An antibody Fv against a histidine-containing phosphotransfer protein: mutations and their predicted effects

The target was the histidine-containing phosphotransfer protein of Rubroshorea leprosula, possibly a single domain of it. Residues were numbered sequentially along each chain shown.

Target sequence: MANNREALNNRLIALISSMEQEGMVDHRLAEARDLKEIISPFFFAELIPTFSSDAFNTLRELTAALAKTDLDFHQLAELCIKIRGSTSCIGACRMADACVRLSQAIDARSKEECMSAFEILKNEYLALYEKLDKIVELERMILSHETDD

Starting Fv, VH and VL: VH: DVQLQESGPSLVKPSQTLSLTCSVTGDSVKYDSWSWIRKFPGNRLEYMGYVSYKDKTYYNPSLKSRISITRDTSKNQYYLDLNSVTTEDTATYYCANVLRNYWGQGTLVTVSA VL: DIVLTQSPATLSVTPGNSVSLSCRASQSVSVYLHWYQQKSHESPRLLIKFAALSVSGIPSRFSGSGSGTDFTLSINSVETEDFGMYFCQQLYNGIFTFGGGTKLEIK

Predicted starting complex, target first:
Amino acid sequence: MANNREALNNRLIALISSMEQEGMVDHRLAEARDLKEIISPFFFAELIPTFSSDAFNTLRELTAALAKTDLDFHQLAELCIKIRGSTSCIGACRMADACVRLSQAIDARSKEECMSAFEILKNEYLALYEKLDKIVELERMILSHETDD
Amino acid sequence: DVQLQESGPSLVKPSQTLSLTCSVTGDSVKYDSWSWIRKFPGNRLEYMGYVSYKDKTYYNPSLKSRISITRDTSKNQYYLDLNSVTTEDTATYYCANVLRNYWGQGTLVTVSA
Amino acid sequence: DIVLTQSPATLSVTPGNSVSLSCRASQSVSVYLHWYQQKSHESPRLLIKFAALSVSGIPSRFSGSGSGTDFTLSINSVETEDFGMYFCQQLYNGIFTFGGGTKLEIK
């Protein structure tokens, strides 16, 4: 179908727009997609899974660190800085806000506050991941039409 | 198992054209951006440019009048032509896909009379 | 043209200690900055993508941070295999420039 690529692209743009309207991401997600025209047609399809995998692994490390009887707040701070920094590449501003709250709990050296803030962070990641997974699926479908010329 | 391999002359005379080939296996040159980068004596790196799908190119402005990057999708190769070389163009030349982190091993090209 | 300034030019460290390497851009590159390591006689090795994202096969002691004009590569507990040159590279607007590099050497 001559317009399958256009229809898929419109669906992807609408999904990104709805994520922005929800406040889940800011303008940097759409901006990042625009760079495929400058850098590589596969840029966006590479960026999104790279973020998702990096964030998932850091959350696993945070889970293990928070399961210890005596918390290593230096380790927790390093991991929190890492995951907060990773949100910038896609403009995951709501998840970034959850990282700030965890950082504050770490600074207060309160295990209860860290556990509470961490649950919020995990939930924000899961909500974001669900949308990003759909984005990657759509982007890969769009790319398959571009390569089938 | 993507591999990039540079080939071409190791010695070129001033004023000649330096021509290098990058042979790619394990991936197609048709659908991505494929770059040339060089390392000068003294360890400075310079990004020279790329060719992408639909033959879209970008060239470093410092090289724009002398450089051409092209591809042959049927051979799964892409090429560097650098015209009017001088001894300042002596460097190790790498072909690469920067985003996918694929790099050739590099080939030293010396420009000397 | 975007200029990337790396500091310090040389950084001496005892293995086991942690270090930070700086890269400053003359204008914003958002988060589109990569970090590379290059040891003698080797091709550049990508360490960090897009300011802060992990690269498969790279030890977790390497991490990146920053956005806009100021970027940092951190190496937690430097190992003897980490000595060599480190370069930042920006990818903003298709002008792919490298910094001048930082040499990490044993103290």

Every structure and outcome below was computed: a structure prediction model's own scoring of the interface, not a binding assay, decided how each candidate was judged.

The first candidate carried VL Y32->I in CDR-L1. In the starting Fv, the ring of VL Y32 lay against L35 and F43 of the target. From what the model says, Y32->I likely diminishes binding, and by a large margin, so the starting Fv remained the incumbent. The new isoleucine had no reliably predicted position. A plausible reason is the loss of a broad aromatic surface that a smaller aliphatic side chain could not replace.

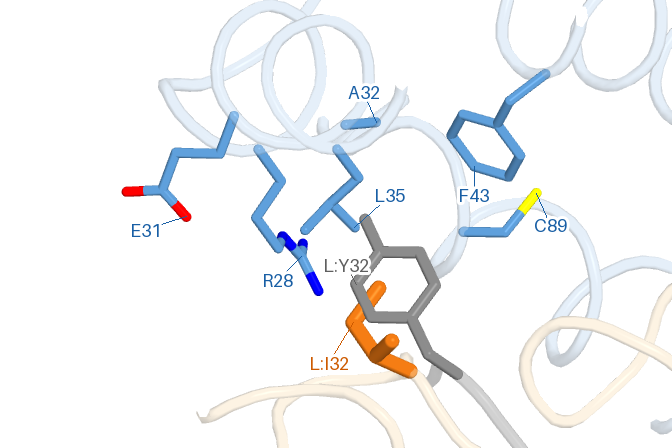
VL Y32->I, with the old side chain in gray, the new one in orange and target residues R28, E31, A32, L35, F43 and C89 in blue. These views use one predicted model apiece and draw its polar contacts as dashes; only those that persist from model to model count as bonds in the text.

The second candidate carried VL S54->Y in CDR-L2. VL S54 made two hydrogen bonds to target D54, one from its backbone and one from its side chain. The mutation was predicted to leave a weaker binder, and the incumbent stood. The model did not place the tyrosine with any certainty. The small serine probably suited this spot better than a bulky ring.

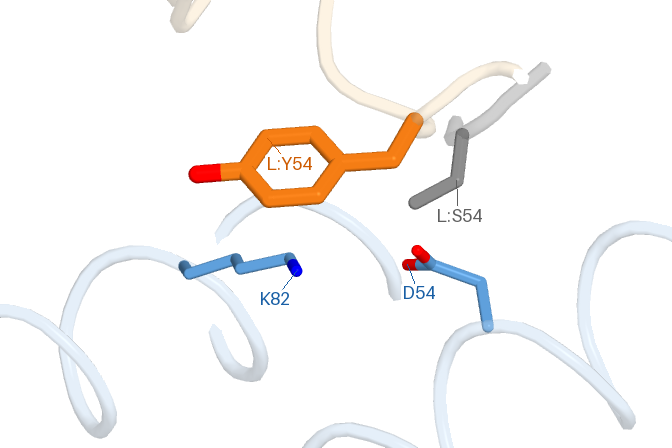
VL S54->Y, shown with target residues D54 and K82.

Next came a pair in CDR-L3, VL L91->M/I95->P. VL L91 touched target I39, whereas VL I95 had no steady contact with the target. The binder bearing both mutations was predicted to engage the target more tightly than the incumbent did, and it became the new incumbent. Neither new residue held a steady contact of its own. Elsewhere, VH R100 gained a salt bridge with target E46, while VH D32, VL L53 and VL F96 each lost a contact. These mixed changes do not explain the gain, and the two mutations were not separated.

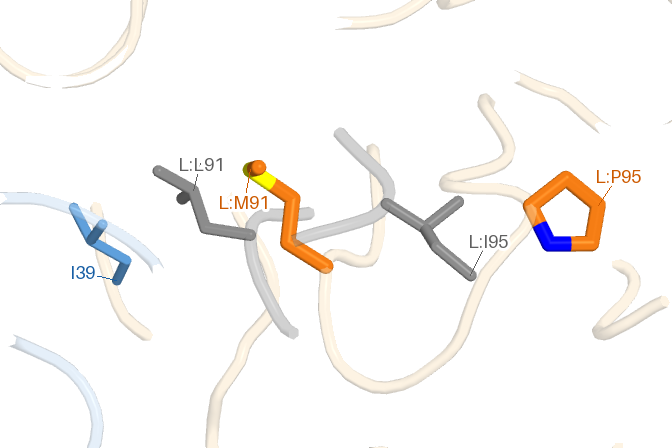
VL L91->M/I95->P, shown with target residue I39.

A pair spanning both chains followed, VH Y31->R in CDR-H1 with VL Y32->K in CDR-L1. VH Y31 lay against P41, F42 and T147 of the target, and VL Y32 against L35. The model expected the pair to leave a much weaker binder, and the incumbent was kept. Both new side chains only grazed their neighbors, although VH Y53 gained contacts with target E37 and S40, and VH K54 a salt bridge with E37. Putting two charged chains where aromatic rings had met largely nonpolar residues was probably costly, though the shares of the two cannot be told apart.

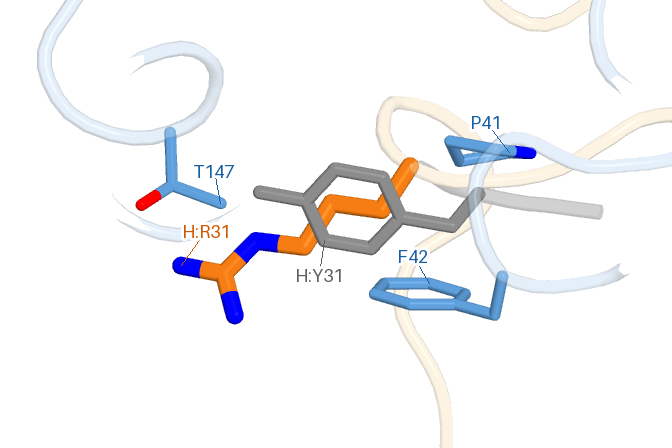
VH Y31->R, shown with target residues P41, F42 and T147.

VL S54 was then changed again, this time to valine. The incumbent's serine still made its backbone and side-chain hydrogen bonds to target D54. From what the model says, S54->V likely diminishes binding, and strongly, so the incumbent was unchanged. The valine had no dependable predicted position. Valine is close to serine in size but has no hydroxyl, which suggests that the polar group mattered here.

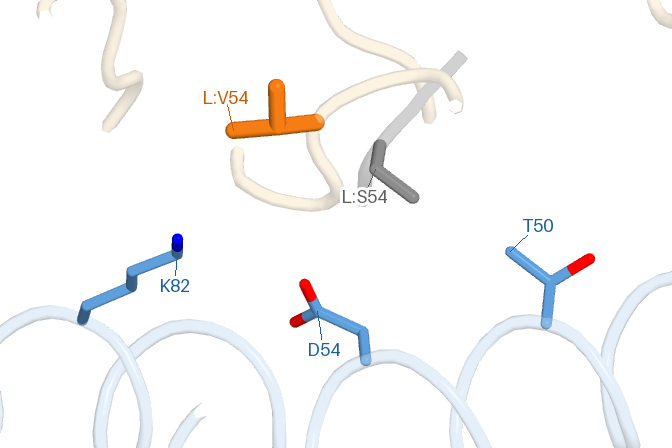
VL S54->V, shown with target residues T50, D54 and K82.

The next candidate carried VL V31->L in CDR-L1, a lengthening of an aliphatic side chain that touched S88 and C89 of the target. The binder bearing it was predicted to engage the target far less tightly than the incumbent did, and it was set aside. The leucine's placement was uncertain. The extra bulk may have been too much for the space available, but the contacts alone cannot confirm this.

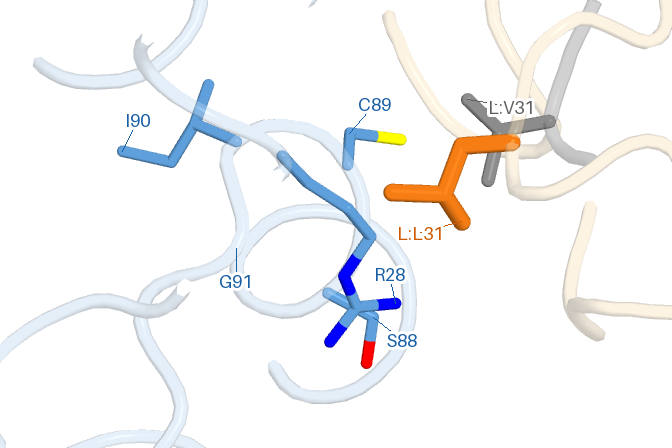
VL V31->L, shown with target residues R28, S88, C89, I90 and G91.

In CDR-H2, VH S52->T was tried next. VH S52 made only slight contact with target I38 and I39. The mutation was predicted to leave a stronger binder, which became the incumbent. VH T52 now sat firmly against target I38, a contact to which threonine's additional methyl group probably contributed. VH Y53 also gained contact with S40, VH K54 formed a salt bridge with E37, and VL L53 touched F51.

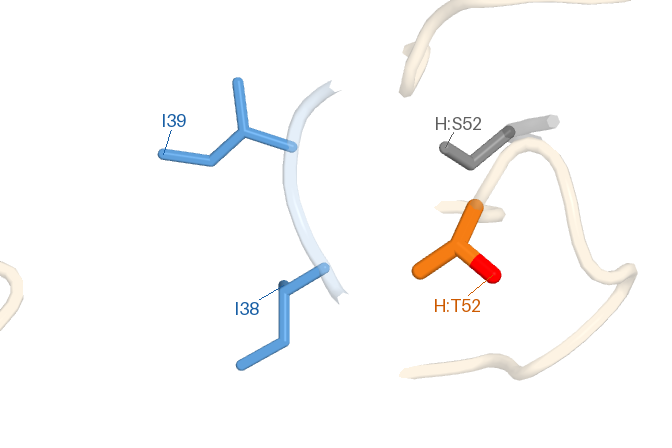
VH S52->T, shown with target residues I38 and I39.

VL S30->D, in CDR-L1, placed an acidic residue where the serine had made no steady contact with the target. From what the model says, S30->D likely diminishes binding by a large margin, and the incumbent remained. This was so even though VL D30 formed a salt bridge with target R28. The contacts do not explain the loss; they show only that a new ion pair was not enough for a gain.

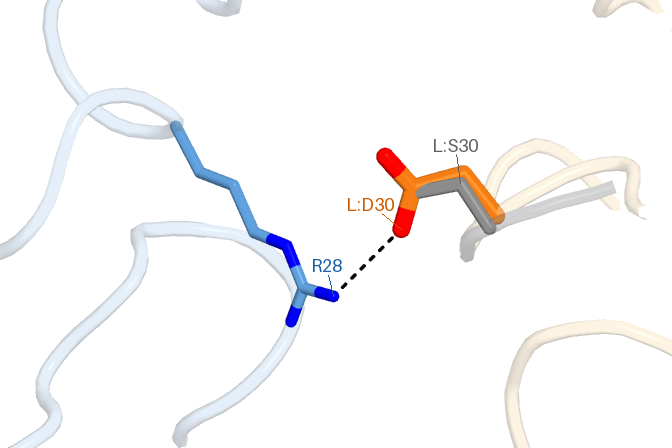
VL S30->D, shown with target residue R28.

Another pair joined VH S33->F in CDR-H1 to VL S54->L in CDR-L2. VH S33 hydrogen-bonded through its side chain to the backbone of target I38 and I39, shared a backbone-to-backbone hydrogen bond with I39, and lay against that residue. VL S54 held its two hydrogen bonds to target D54. The binder bearing both mutations was predicted to engage the target far less tightly than the incumbent did, so it was not adopted. Neither new side chain was placed reliably. Two small polar residues had given way to larger nonpolar ones, a likely handicap, but the damage cannot be divided between them.

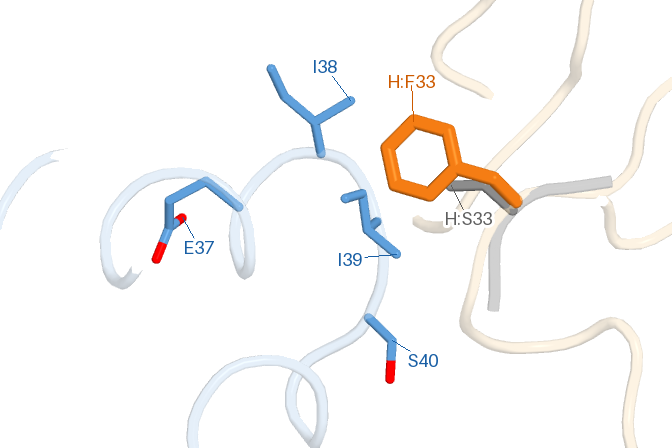
VH S33->F, with the variant laid onto the earlier design's pose and target residues E37, I38, I39 and S40.

VH K56->R, in CDR-H2, exchanged one basic residue for another. VH K56 had no steady contact with the target. The mutation was predicted to leave a weaker binder, and the incumbent was retained. The arginine gained both a salt bridge with target E37 and a hydrogen bond to that residue's backbone. The contacts therefore do not account for the loss, though E37 was already paired with VH K54 in the incumbent, so a second basic partner may have added little.

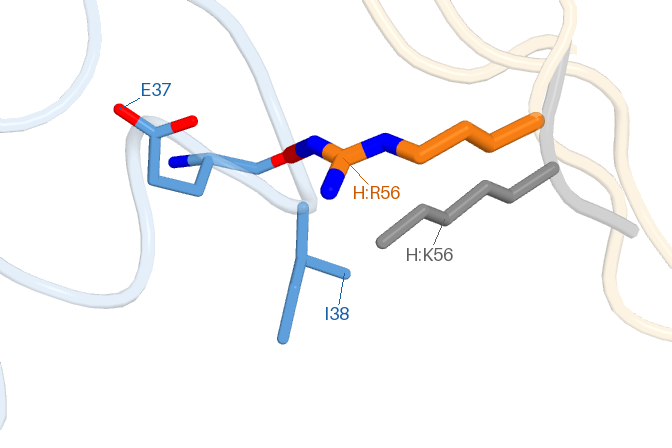
VH K56->R, shown with target residues E37 and I38.

The pair VH Y53->T/R100->F changed CDR-H2 and CDR-H3 together. VH Y53 hydrogen-bonded through its side chain to the backbone of target K36 and lay against I39, S40 and P41, while VH R100 formed the salt bridge with E46. From what the model says, the pair likely diminishes binding severely, and the incumbent stood. Neither replacement had a trustworthy position. Threonine offers much less surface than tyrosine, which may have contributed, but this candidate could not show which mutation did the harm.

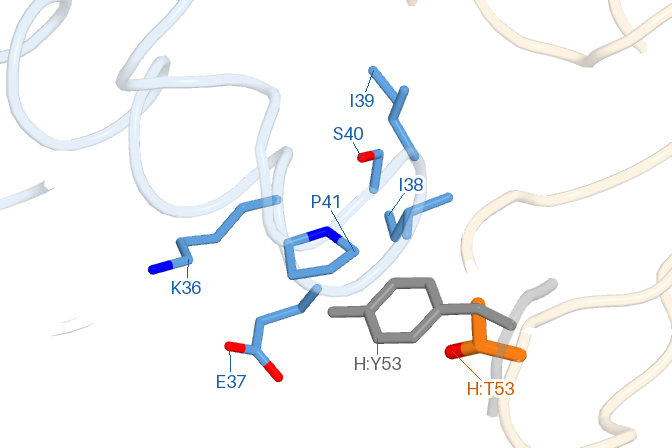
VH Y53->T, with the variant laid onto the earlier design's pose and target residues K36, E37, I38, I39, S40 and P41.

VL F96->W, in CDR-L3, replaced one aromatic residue with a larger one. In the incumbent, VL F96 had no steady contact with the target. The binder bearing the mutation was predicted to engage the target more tightly than the incumbent did, and it took over that role. VL W96 now lay against target I38. The wider ring system probably gave this nonpolar residue a surface that phenylalanine had not.

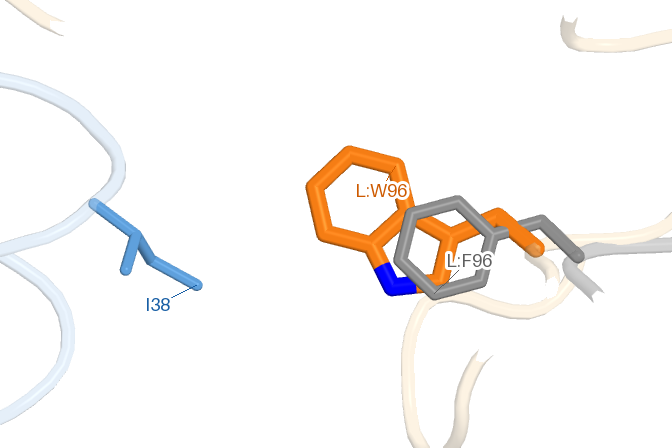
VL F96->W, shown with target residue I38.

VH R100->G, in CDR-H3, removed the whole side chain that had formed the salt bridge with target E46. The mutation was predicted to leave a stronger binder, which became the incumbent. VH G100 itself touched nothing steadily, but VH Y50 gained contact with target I38, and VH V98 and VL M91 gained contact with I39. Losing the bulky charged chain may have let these neighbors settle closer, so the ion pair was evidently dispensable in the model.

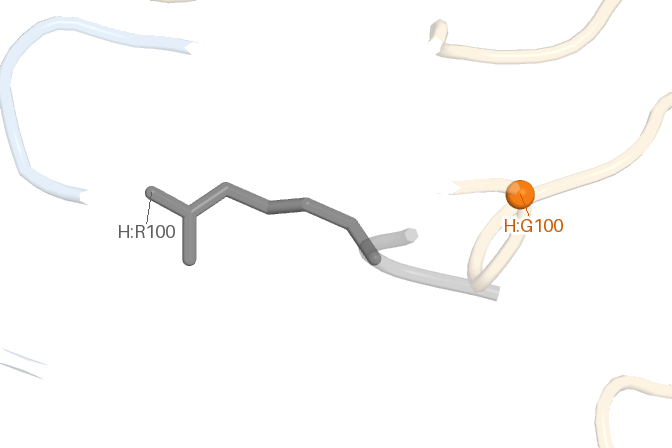
VH R100->G, with the old binder laid onto the new pose and no target residue close enough to be drawn.

VH T52->S then restored the original serine at that position in CDR-H2. VH T52 lay against target I38. From what the model says, T52->S likely has little or no effect on binding, and the incumbent was kept. The serine only brushed E37 and I38. The threonine's advantage, clear earlier, was thus not evident in this later background.

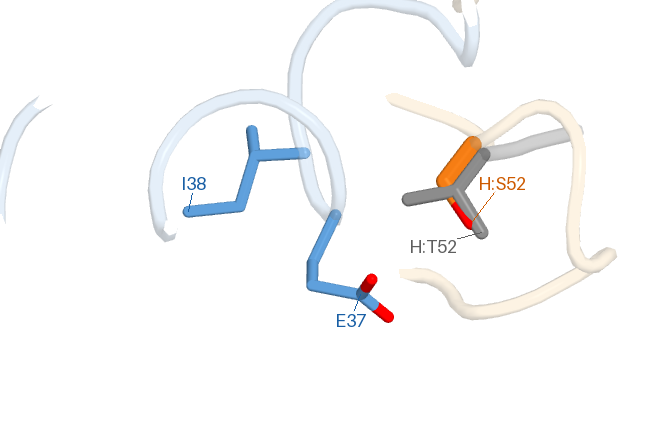
VH T52->S, shown with target residues E37 and I38.

Two CDR-H1 mutations were next combined as VH Y31->F/S33->R. VH Y31 touched target F42, and VH S33 kept its hydrogen bonds to the backbone of I38 and I39 and its contact with I39. The binder bearing both was predicted to engage the target far less tightly than the incumbent did, and it was rejected. Neither new side chain was placed with certainty. A long, charged arginine was probably a poor substitute for the small serine, though the pair leaves the contribution of Y31->F open.

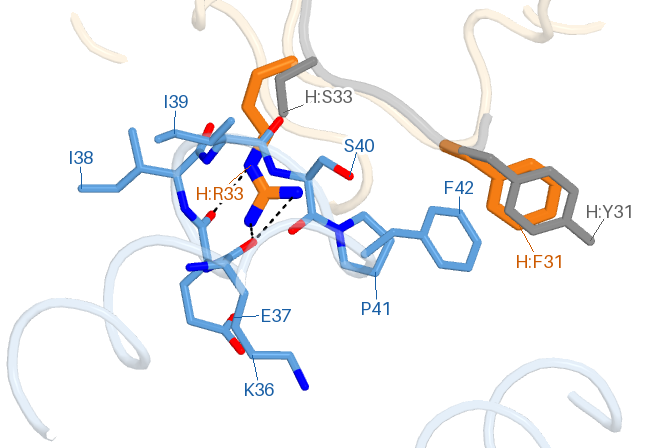
VH Y31->F/S33->R, shown with target residues K36, E37, I38, I39, S40, P41 and F42.

VH Y53->F, in CDR-H2, removed only a hydroxyl. VH Y53 hydrogen-bonded through its side chain to the backbone of target K36 and lay against K36, E37, S40 and P41. The mutation was predicted to leave an about equally good binder, and the incumbent stayed in place. The phenylalanine lost the hydrogen bond but touched the same four residues, while VH T52 lost its contact with I38. The ring probably mattered more than the hydroxyl.

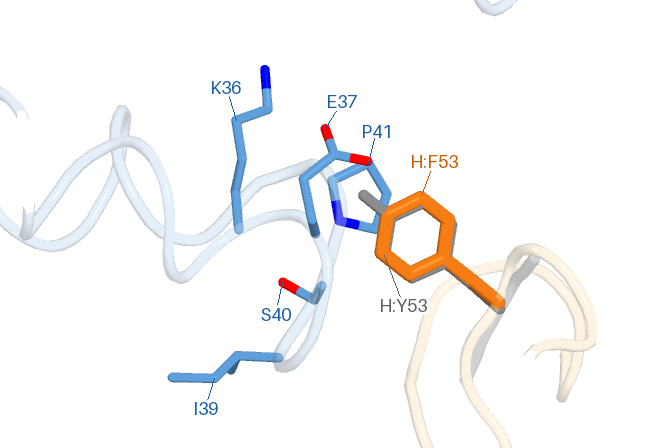
VH Y53->F, shown with target residues K36, E37, I39, S40 and P41.

The last candidate carried VL L53->F in CDR-L2. VL L53 lay against L47, F51, S86 and C89 of the target. From what the model says, L53->F likely diminishes binding, and the incumbent was retained. The phenylalanine kept all four contacts and added I90, but VH T52 lost its contact with I38 and VL V31 its contact with S88. The larger ring may have disturbed its surroundings, so more contact at one position did not mean a better interface.

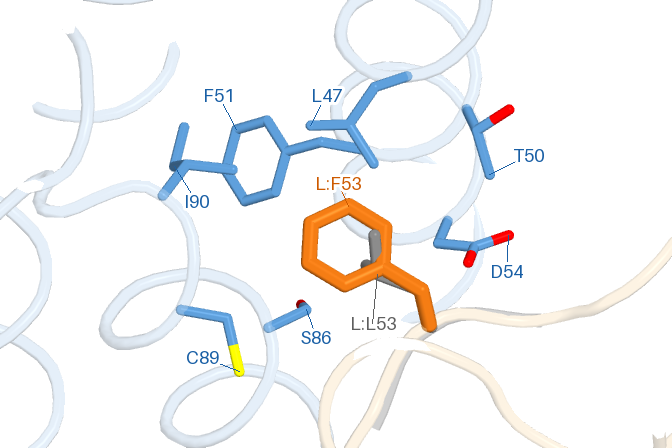
VL L53->F, shown with target residues L47, T50, F51, D54, S86, C89 and I90.

The overall best was therefore the candidate completed by VH R100->G. It combined VH S52->T and R100->G with VL L91->M, I95->P and F96->W, and was predicted to be a far better binder than the starting Fv.

Final Fv, VH and VL: VH: DVQLQESGPSLVKPSQTLSLTCSVTGDSVKYDSWSWIRKFPGNRLEYMGYVTYKDKTYYNPSLKSRISITRDTSKNQYYLDLNSVTTEDTATYYCANVLGNYWGQGTLVTVSA VL: DIVLTQSPATLSVTPGNSVSLSCRASQSVSVYLHWYQQKSHESPRLLIKFAALSVSGIPSRFSGSGSGTDFTLSINSVETEDFGMYFCQQMYNGPWTFGGGTKLEIK

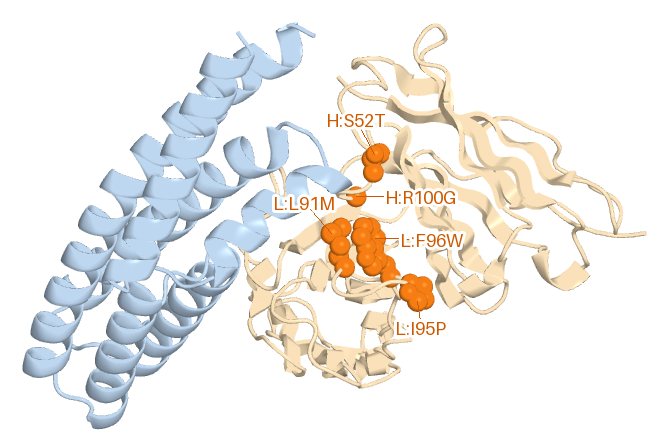
The whole final complex, with the target in pale blue, the binder in pale orange and the side chains that differ from the start as orange spheres.

Taken together, the predictions favor a binder that offers this target nonpolar and aromatic surface, with small polar residues at a few fixed points. In VL, position 32 favored tyrosine against target L35; isoleucine alone did badly, as did lysine within a pair. Position 31 favored valine over leucine, and position 53 leucine over phenylalanine, so added bulk is best avoided at both. Position 54 favored serine, bonded to target D54: tyrosine and valine each did worse alone, and leucine did so within a pair. At position 96, tryptophan against target I38 was preferred to phenylalanine. The changes at 91 and 95 helped only as a pair and remain unresolved individually.

In VH, position 53 called for an aromatic ring, with or without its hydroxyl. Position 33 appeared to favor a small serine bonded to the backbone of target I38 and I39, and position 31 a tyrosine near F42, but both were tested only in pairs. Position 52 accepted serine or threonine, and position 100 favored glycine over arginine. Charge deserves particular caution: new salt bridges accompanied losses at VL position 30 and VH position 56, and removing one at VH position 100 brought a gain. The predictions favor keeping the close nonpolar fit around target I38 and I39 over adding ion pairs at its edges.